# Side-chain replacements in a minibinder for an SMI1/KNR4 family protein

A helical tyrosine, able both to stack against neighbours and to hydrogen-bond with them, marks this site on an SMI1/KNR4 family protein from Alphaproteobacteria. The binder was a helical miniprotein of 85 residues. All structures and changes in binding below came from prediction, not measurement.

Target sequence: MELSTAFQVYSYGPPARPADIARLRQTYPAIPAGYLEVVGETTNLVLLWNRHGELRLWGPEQVMAMDQAYGVSAAIPGAMPYGDNGGGQLLVHGRGTAGLATYLVETGSLFLDEDAPFIAPSLEKLLRSGQGADVVFQSDAVPEDEINPPRFEEGQYR

Starting binder: MSIVERLEAIVEELREIQEILVNIQVAAGKAFDEGIEELKKEGRLKEAKKLKKASKDFNKFHLRTYQSVQDVKTFVQNVIIELES

The predicted pose of the binder on its target:
Amino acid sequence: MELSTAFQVYSYGPPARPADIARLRQTYPAIPAGYLEVVGETTNLVLLWNRHGELRLWGPEQVMAMDQAYGVSAAIPGAMPYGDNGGGQLLVHGRGTAGLATYLVETGSLFLDEDAPFIAPSLEKLLRSGQGADVVFQSDAVPEDEINPPRFEEGQYR
Amino acid sequence: MSIVERLEAIVEELREIQEILVNIQVAAGKAFDEGIEELKKEGRLKEAKKLKKASKDFNKFHLRTYQSVQDVKTFVQNVIIELES
């Protein structure tokens, strides 16, 4: 897949194994074609947009593991989480306020309602045209002091 | 064992760590959700809000931790591929 020039590839992994794709198809019968195209070429794709956070596109094994860990498809029937923005929000394929599309979902609020912003009609639109990149990357970025928990002042340490 | 076999064993250990991280998240999510609900039932709404924020922060750290392990695993997998090419 040809990516929008707005993205910089930060890292990537090998193509998904056929067995992992088969297992994913069994779990998500309505799996988006764009996701399959991406993981057929590369897994664990990490993209940068401007100088801000990451867009991570999970491999098939990670999709199933993260769905289990956060209970996304259990809470949102028919949905498939397939990525994250490095800030604790998930990219979810499902039926939300703008129909069947990609939405940004907080792990603590698993609803495709008004609080789950629409990103793009499809992953292909996000990746090829950059549609919705500003939505993905405008999340609550963790300040550097929160990423590296503050140390106590000397004399207060214990 | 060959270098490739040793690296494959490391990949398997990383997969096992990822499985543990998933189980930790399932247990932690349940504990946070139940604790928040208990606080709400007791009328302790400010404490419930603080616990909800902690749950969100835990999710952020857990997700980052999982992806950091995946980054190491992906790196090792790429090295194996280069050695076998």

In the starting model, the tyrosine, target Y70, was surrounded by binder Q25, N59, H62 and L63. The binder's first helix lay against target A65, Q68 and A69, while its second ran from target G108, past R56 and N44, to P14. Each step made replacements in the parent sequence, the best binder up to that point, and was compared with it.

## 1. Q25W + Q70S + D71Y

The binder carrying Q25W + Q70S + D71Y was predicted to bind far worse and was discarded. In the parent, Q25 had rested against target A69 and Y70, Q70 had touched target N44 and Q62, and D71 had formed a salt bridge with target R56. The variant could not be placed reliably. Added bulk and the lost charge pair are both plausible causes.

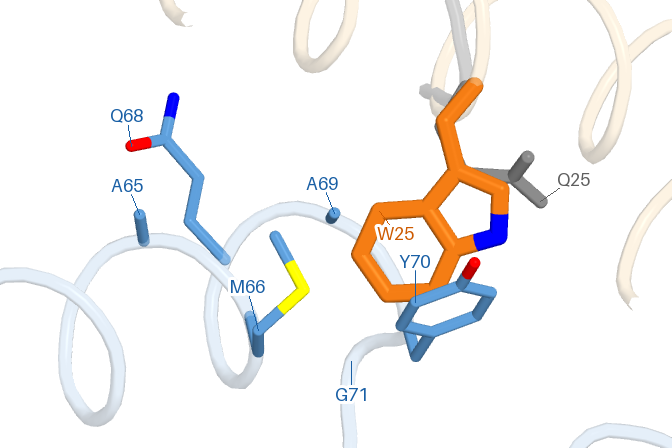
Q25W overlaid on the parent's pose near target A69 and Y70, with the old side chain gray, the new one orange and target residues blue. Only one of the repeated predictions is pictured each time, with dashes for its possible hydrogen bonds; a bond that most other predictions lack is treated as absent in the text.

## 2. L63R

L63R alone was predicted to bind far worse. Binder L63 had lain against target Y70 and D84, its backbone hydrogen-bonded to the tyrosine. Arginine might seem a good partner for D84, but no dependable complex emerged, suggesting that a long, charged side chain fitted this partly hydrophobic spot poorly. Leucine stayed.

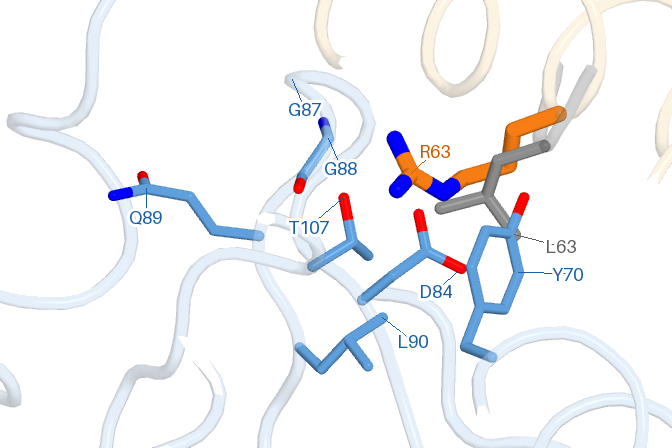
L63R overlaid on the parent's pose among target Y70, D84, L90 and T107.

## 3. Q25L + N59S + Y66H

With Q25L + N59S + Y66H, the binder was predicted to bind far worse, and the parent was kept. Binder Q25 and N59 had both touched target Y70, N59 had hydrogen-bonded to target T107, and Y66 had covered target Q62 and M66. The smaller serine and histidine may have filled less of this surface, but the pose was too uncertain to tell.

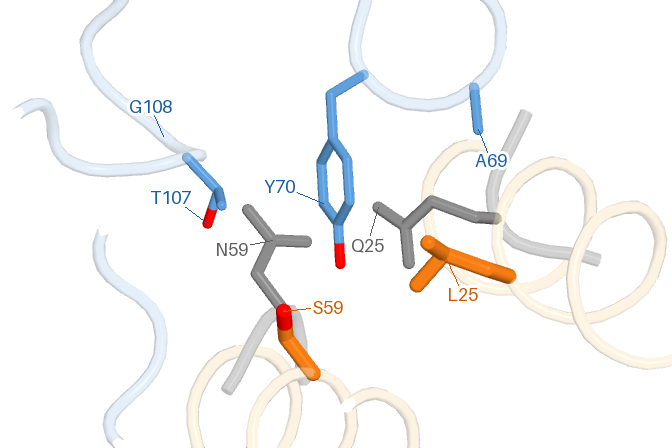
N59S and Q25L beside target A69, Y70 and T107.

## 4. N59D

N59D was predicted to bind better and entered the parent sequence. Aspartate, nearly identical in shape to asparagine, kept the same contacts: it nestled against target Y70 and T107, hydrogen-bonding to the former through its backbone and also to the latter. Elsewhere, binder Y66 reached target A65 and D71 gained a hydrogen bond to target N44, while binder Q70 left target Q62. The contacts at position 59 did not themselves explain the gain.

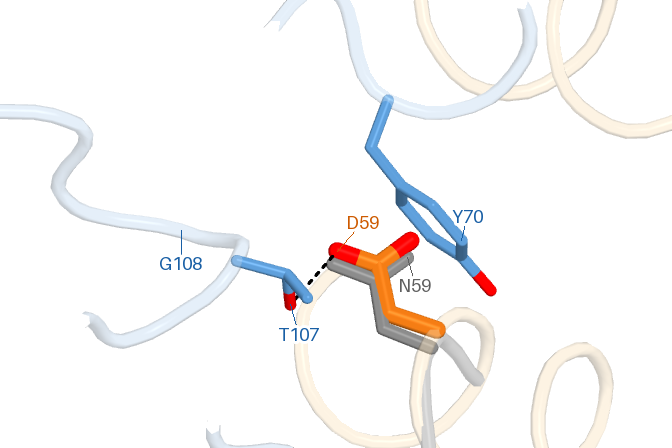
N59D next to target Y70, T107 and G108.

## 5. Q18E + Q67N + Q70N

The combination Q18E + Q67N + Q70N was predicted to bind better and became the parent sequence. Binder position 18 had no lasting target contact in either form. N67 retained the glutamine's contact with target R56 and hydrogen bond to target Q62, adding a bond to target D84. Binder N70 hydrogen-bonded to target N44, which the glutamine had only leaned on.

Binder R15 also gained a salt bridge with target E61, while the L63 side chain slipped off target Y70. The shorter amides may have positioned their polar groups better, but no replacement was tested alone.

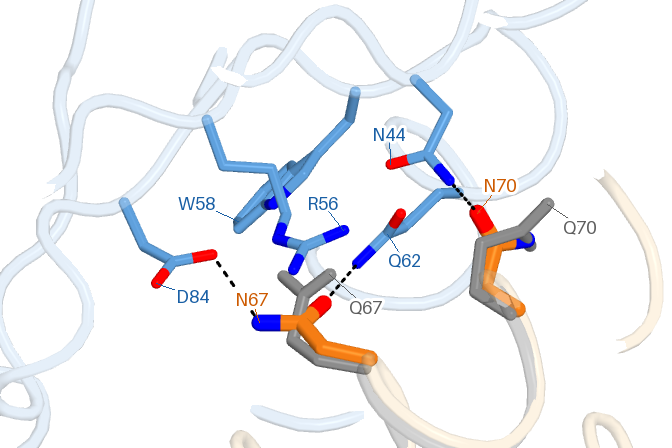
Q67N and Q70N with target N44, R56, Q62 and D84.

## 6. K73Y

Predicted binding was about the same with K73Y, which was not adopted. The lysine's salt bridge with target E61 became a hydrogen bond from tyrosine, and binder N70 lost its bond to target N44. A neutral partner for E61 apparently sufficed at this position.

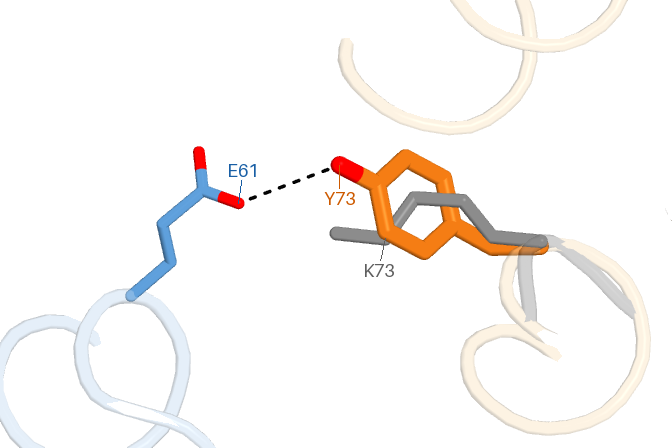
K73Y beside target E61.

## 7. R15E + K52Q + D71F

The R15E + K52Q + D71F variant was predicted to bind worse and was dropped. Binder E15 put a negative charge near target E61, replacing a salt bridge, and Q52 lost the lysine's hydrogen bond to the backbone of target G108. F71 lay against target Y10 and S11, giving up the aspartate's bonds to target N44 and R56. The pose shifted, and the new aromatic contact seemingly did not offset the polar losses.

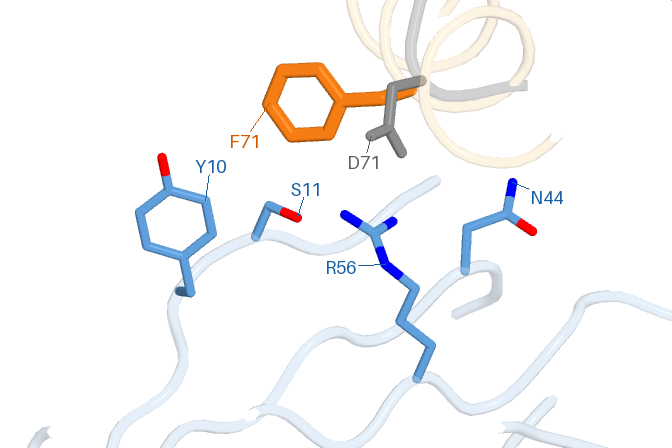
D71F among target Y10, S11, N44 and R56.

## 8. R15H + Q25W + L63V

R15H + Q25W + L63V gave a binder predicted to bind far worse, so none was retained. H15 only grazed target E61, ending that salt bridge, and W25 touched target A69 but no longer Y70. Binder V63 contacted target Y70 and D84 without the leucine's backbone hydrogen bond, and the binder moved. Valine also favors helices less than leucine, though the causes could not be separated.

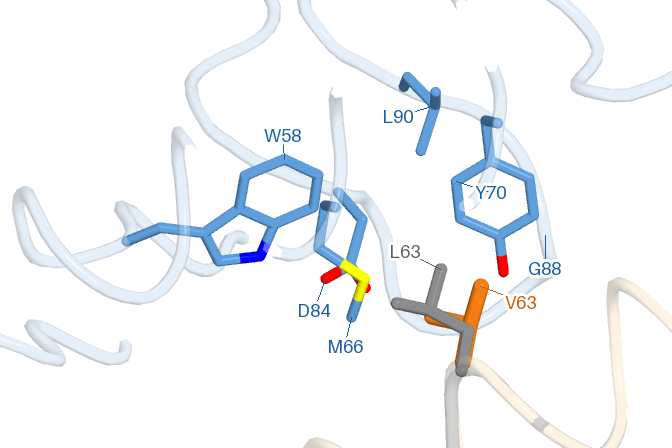
L63V among target M66, Y70, D84 and L90.

## 9. V26A + D59Q + N70Q

After V26A + D59Q + N70Q, the binder was predicted to bind worse, and the parent stood. Binder A26 scarcely reached target A69, which valine had covered. Q59 kept the aspartate's contacts and added a hydrogen bond to the target G108 backbone, while binder K52 lost its own. Binder Q70 traded the hydrogen bond with target N44 for contact with target Q62. Binder K60 and H62 also lost packing, suggesting a looser fit overall.

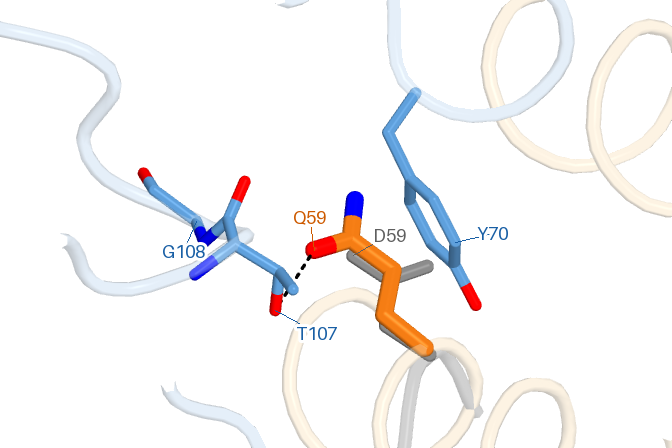
D59Q near target Y70, T107 and G108, with the parent overlaid on the new pose.

## 10. D59S + D71N + Q77F

The binder with D59S + D71N + Q77F was predicted to bind far worse and was set aside. S59 still met target Y70 but fell short of T107. Binder N71 reduced the salt bridge with target R56 to a hydrogen bond and let go of N44. F77 lay against target P14, as glutamine had. Binder R15 also lost its salt bridge with target E61, so weakened polar anchoring was a likely contributor.

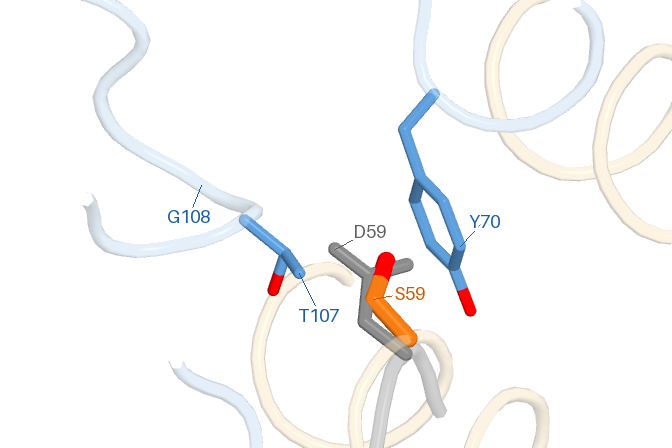
D59S beside target Y70, T107 and G108.

## 11. V22L + K60H + T74Q

V22L + K60H + T74Q was likewise predicted to bind far worse and was not kept. Binder V22 had sat snugly against target A65, Q68 and A69, whereas leucine only skimmed that helix. H60 brushed target G87, where lysine had packed. Q74 preserved the threonine's hydrogen bond to target N44 and also touched Y12. The pose moved and binder N67 lost its bond to target Q62, perhaps because the larger side chains at 22 and 74 displaced the helices.

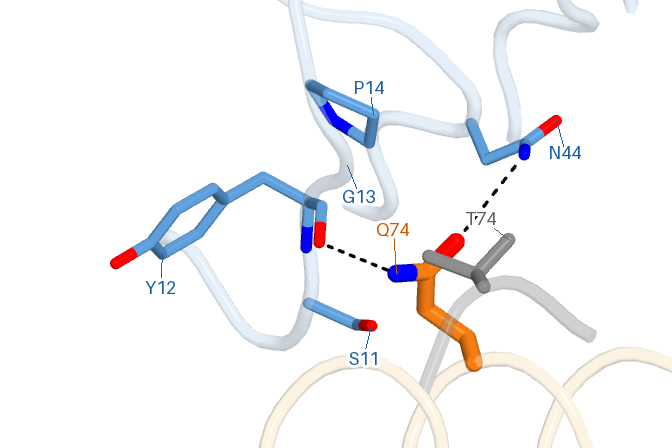
T74Q near target Y12, P14 and N44.

## 12. K56G

K56G left predicted binding about the same and was not carried forward. Neither lysine nor glycine at binder position 56 held a persistent target contact. The side chain appeared dispensable, although glycine generally destabilizes helices.

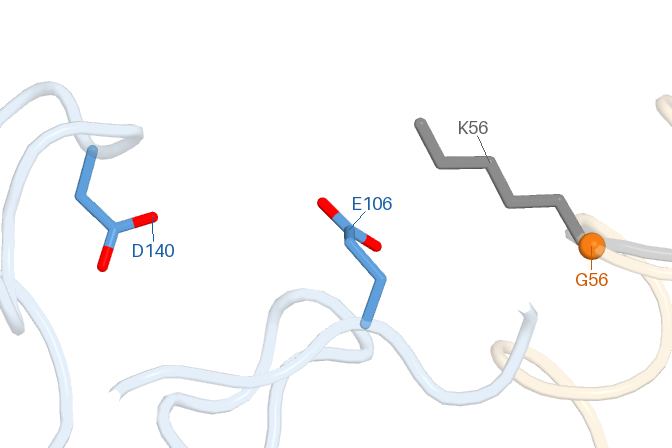
K56G with target E106 and D140.

## 13. V22A + L63F + N70S

The variant with V22A + L63F + N70S was predicted to bind worse and was rejected. Binder F63 spread across target W58, M66, Y70, D84, L90 and T107, far more surface than leucine had covered, but lost the backbone hydrogen bond to target Y70. The small A22 made only glancing contact with target A65 and A69, and binder S70 no longer bonded to target N44. These losses could have masked a benefit from phenylalanine, which was never tested alone.

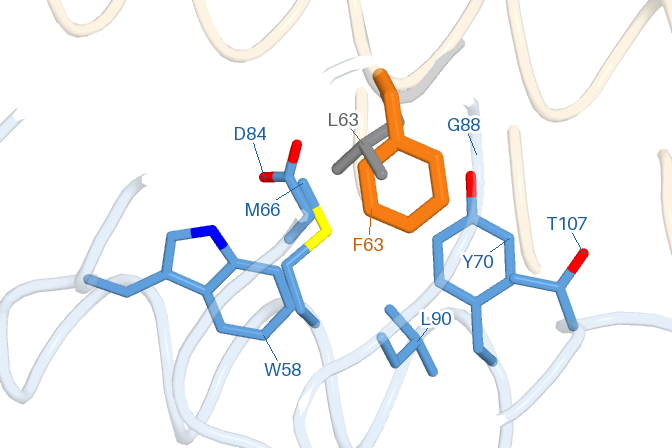
L63F among target W58, M66, Y70, D84, L90 and T107.

## 14. D59T + H62I + K73N

With D59T + H62I + K73N, the design was predicted to bind far worse, leaving the parent in place. Binder T59 kept its contacts with target Y70 but lost T107. I62 could not reproduce the histidine's hydrogen bond to target Y70 and hardly touched the ring. N73 lost hold of target E61. The pose shifted, plausibly because several polar anchors went at once.

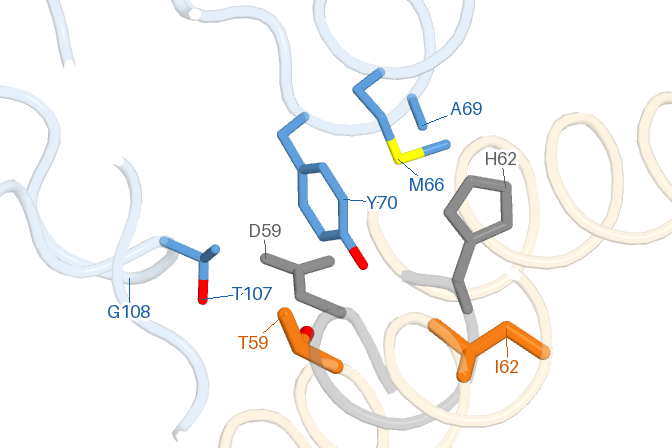
D59T and H62I around target A69, Y70 and T107.

## 15. K40E + D59N + I81V

K40E + D59N + I81V was predicted to bind about as well as the parent, which was retained. Binder position 40 stayed clear of the target, and N59 reproduced the aspartate's contacts with target Y70 and T107. V81 made less contact with target P14 than isoleucine, and binder K52 lost its bond to target G108. In this background, the charge at 59 did not appear essential.

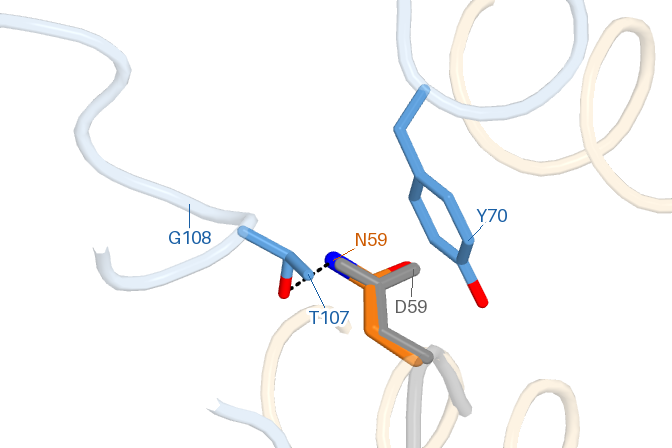
D59N next to target Y70, T107 and G108.

## 16. Q25M + K56N + N67L

The binder bearing Q25M + K56N + N67L was predicted to bind worse and was not adopted. M25 lay against target A69 and Y70 as glutamine had, and binder N56 merely grazed target G108. L67 still touched target R56 but, lacking an amide, lost the hydrogen bonds to target Q62 and D84. That loss seemed the likeliest cause, although binder K60 and H62 also lost packing.

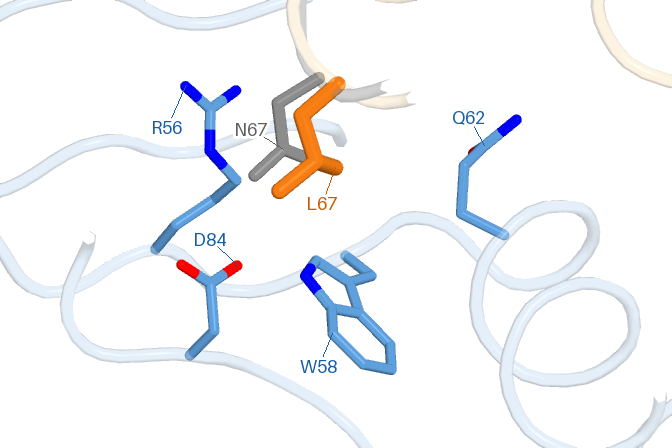
N67L among target R56, Q62 and D84.

## What the target wants from a binder

The best design came from step 5. It carried Q18E + N59D + Q67N + Q70N and was predicted to bind better than the starting binder, with a confidently modelled interface.

Final binder: MSIVERLEAIVEELREIEEILVNIQVAAGKAFDEGIEELKKEGRLKEAKKLKKASKDFDKFHLRTYNSVNDVKTFVQNVIIELES

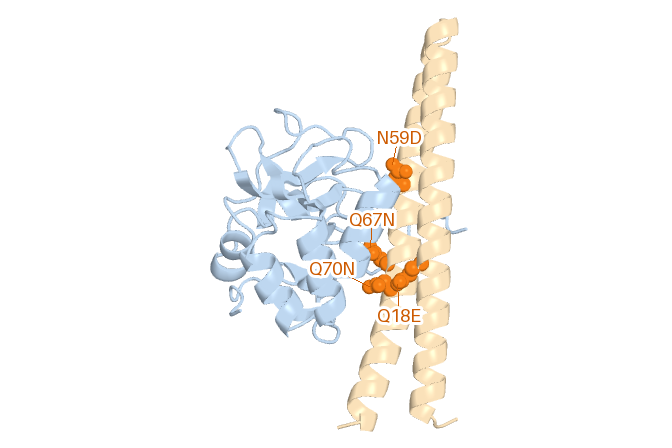
The final complex, with the target pale blue, the binder pale orange and side chains that differ from the start shown as orange spheres.

Around target Y70, the predictions favored leucine at binder 63, a hydrogen-bonding histidine at 62, and aspartate or asparagine at 59 to reach target T107. Against the target helix bearing A65 and A69, they favored keeping the binder's compact V22 and V26, along with Q25 and the aromatic Y66.

The polar patch of target N44, R56, Q62 and D84 was best matched by short polar side chains: binder N67, N70, T74 and the negatively charged D71. Target E61 was served by binder R15 and by lysine or tyrosine at 73. Binder positions 40, 56 and 81 appeared more tolerant.

The clearest replacement to avoid was arginine at binder 63. The predictions also disfavored variants with tryptophan at 25, serine or threonine at 59, leucine at 67, or no acid at 71, although each of these was tried only alongside other replacements.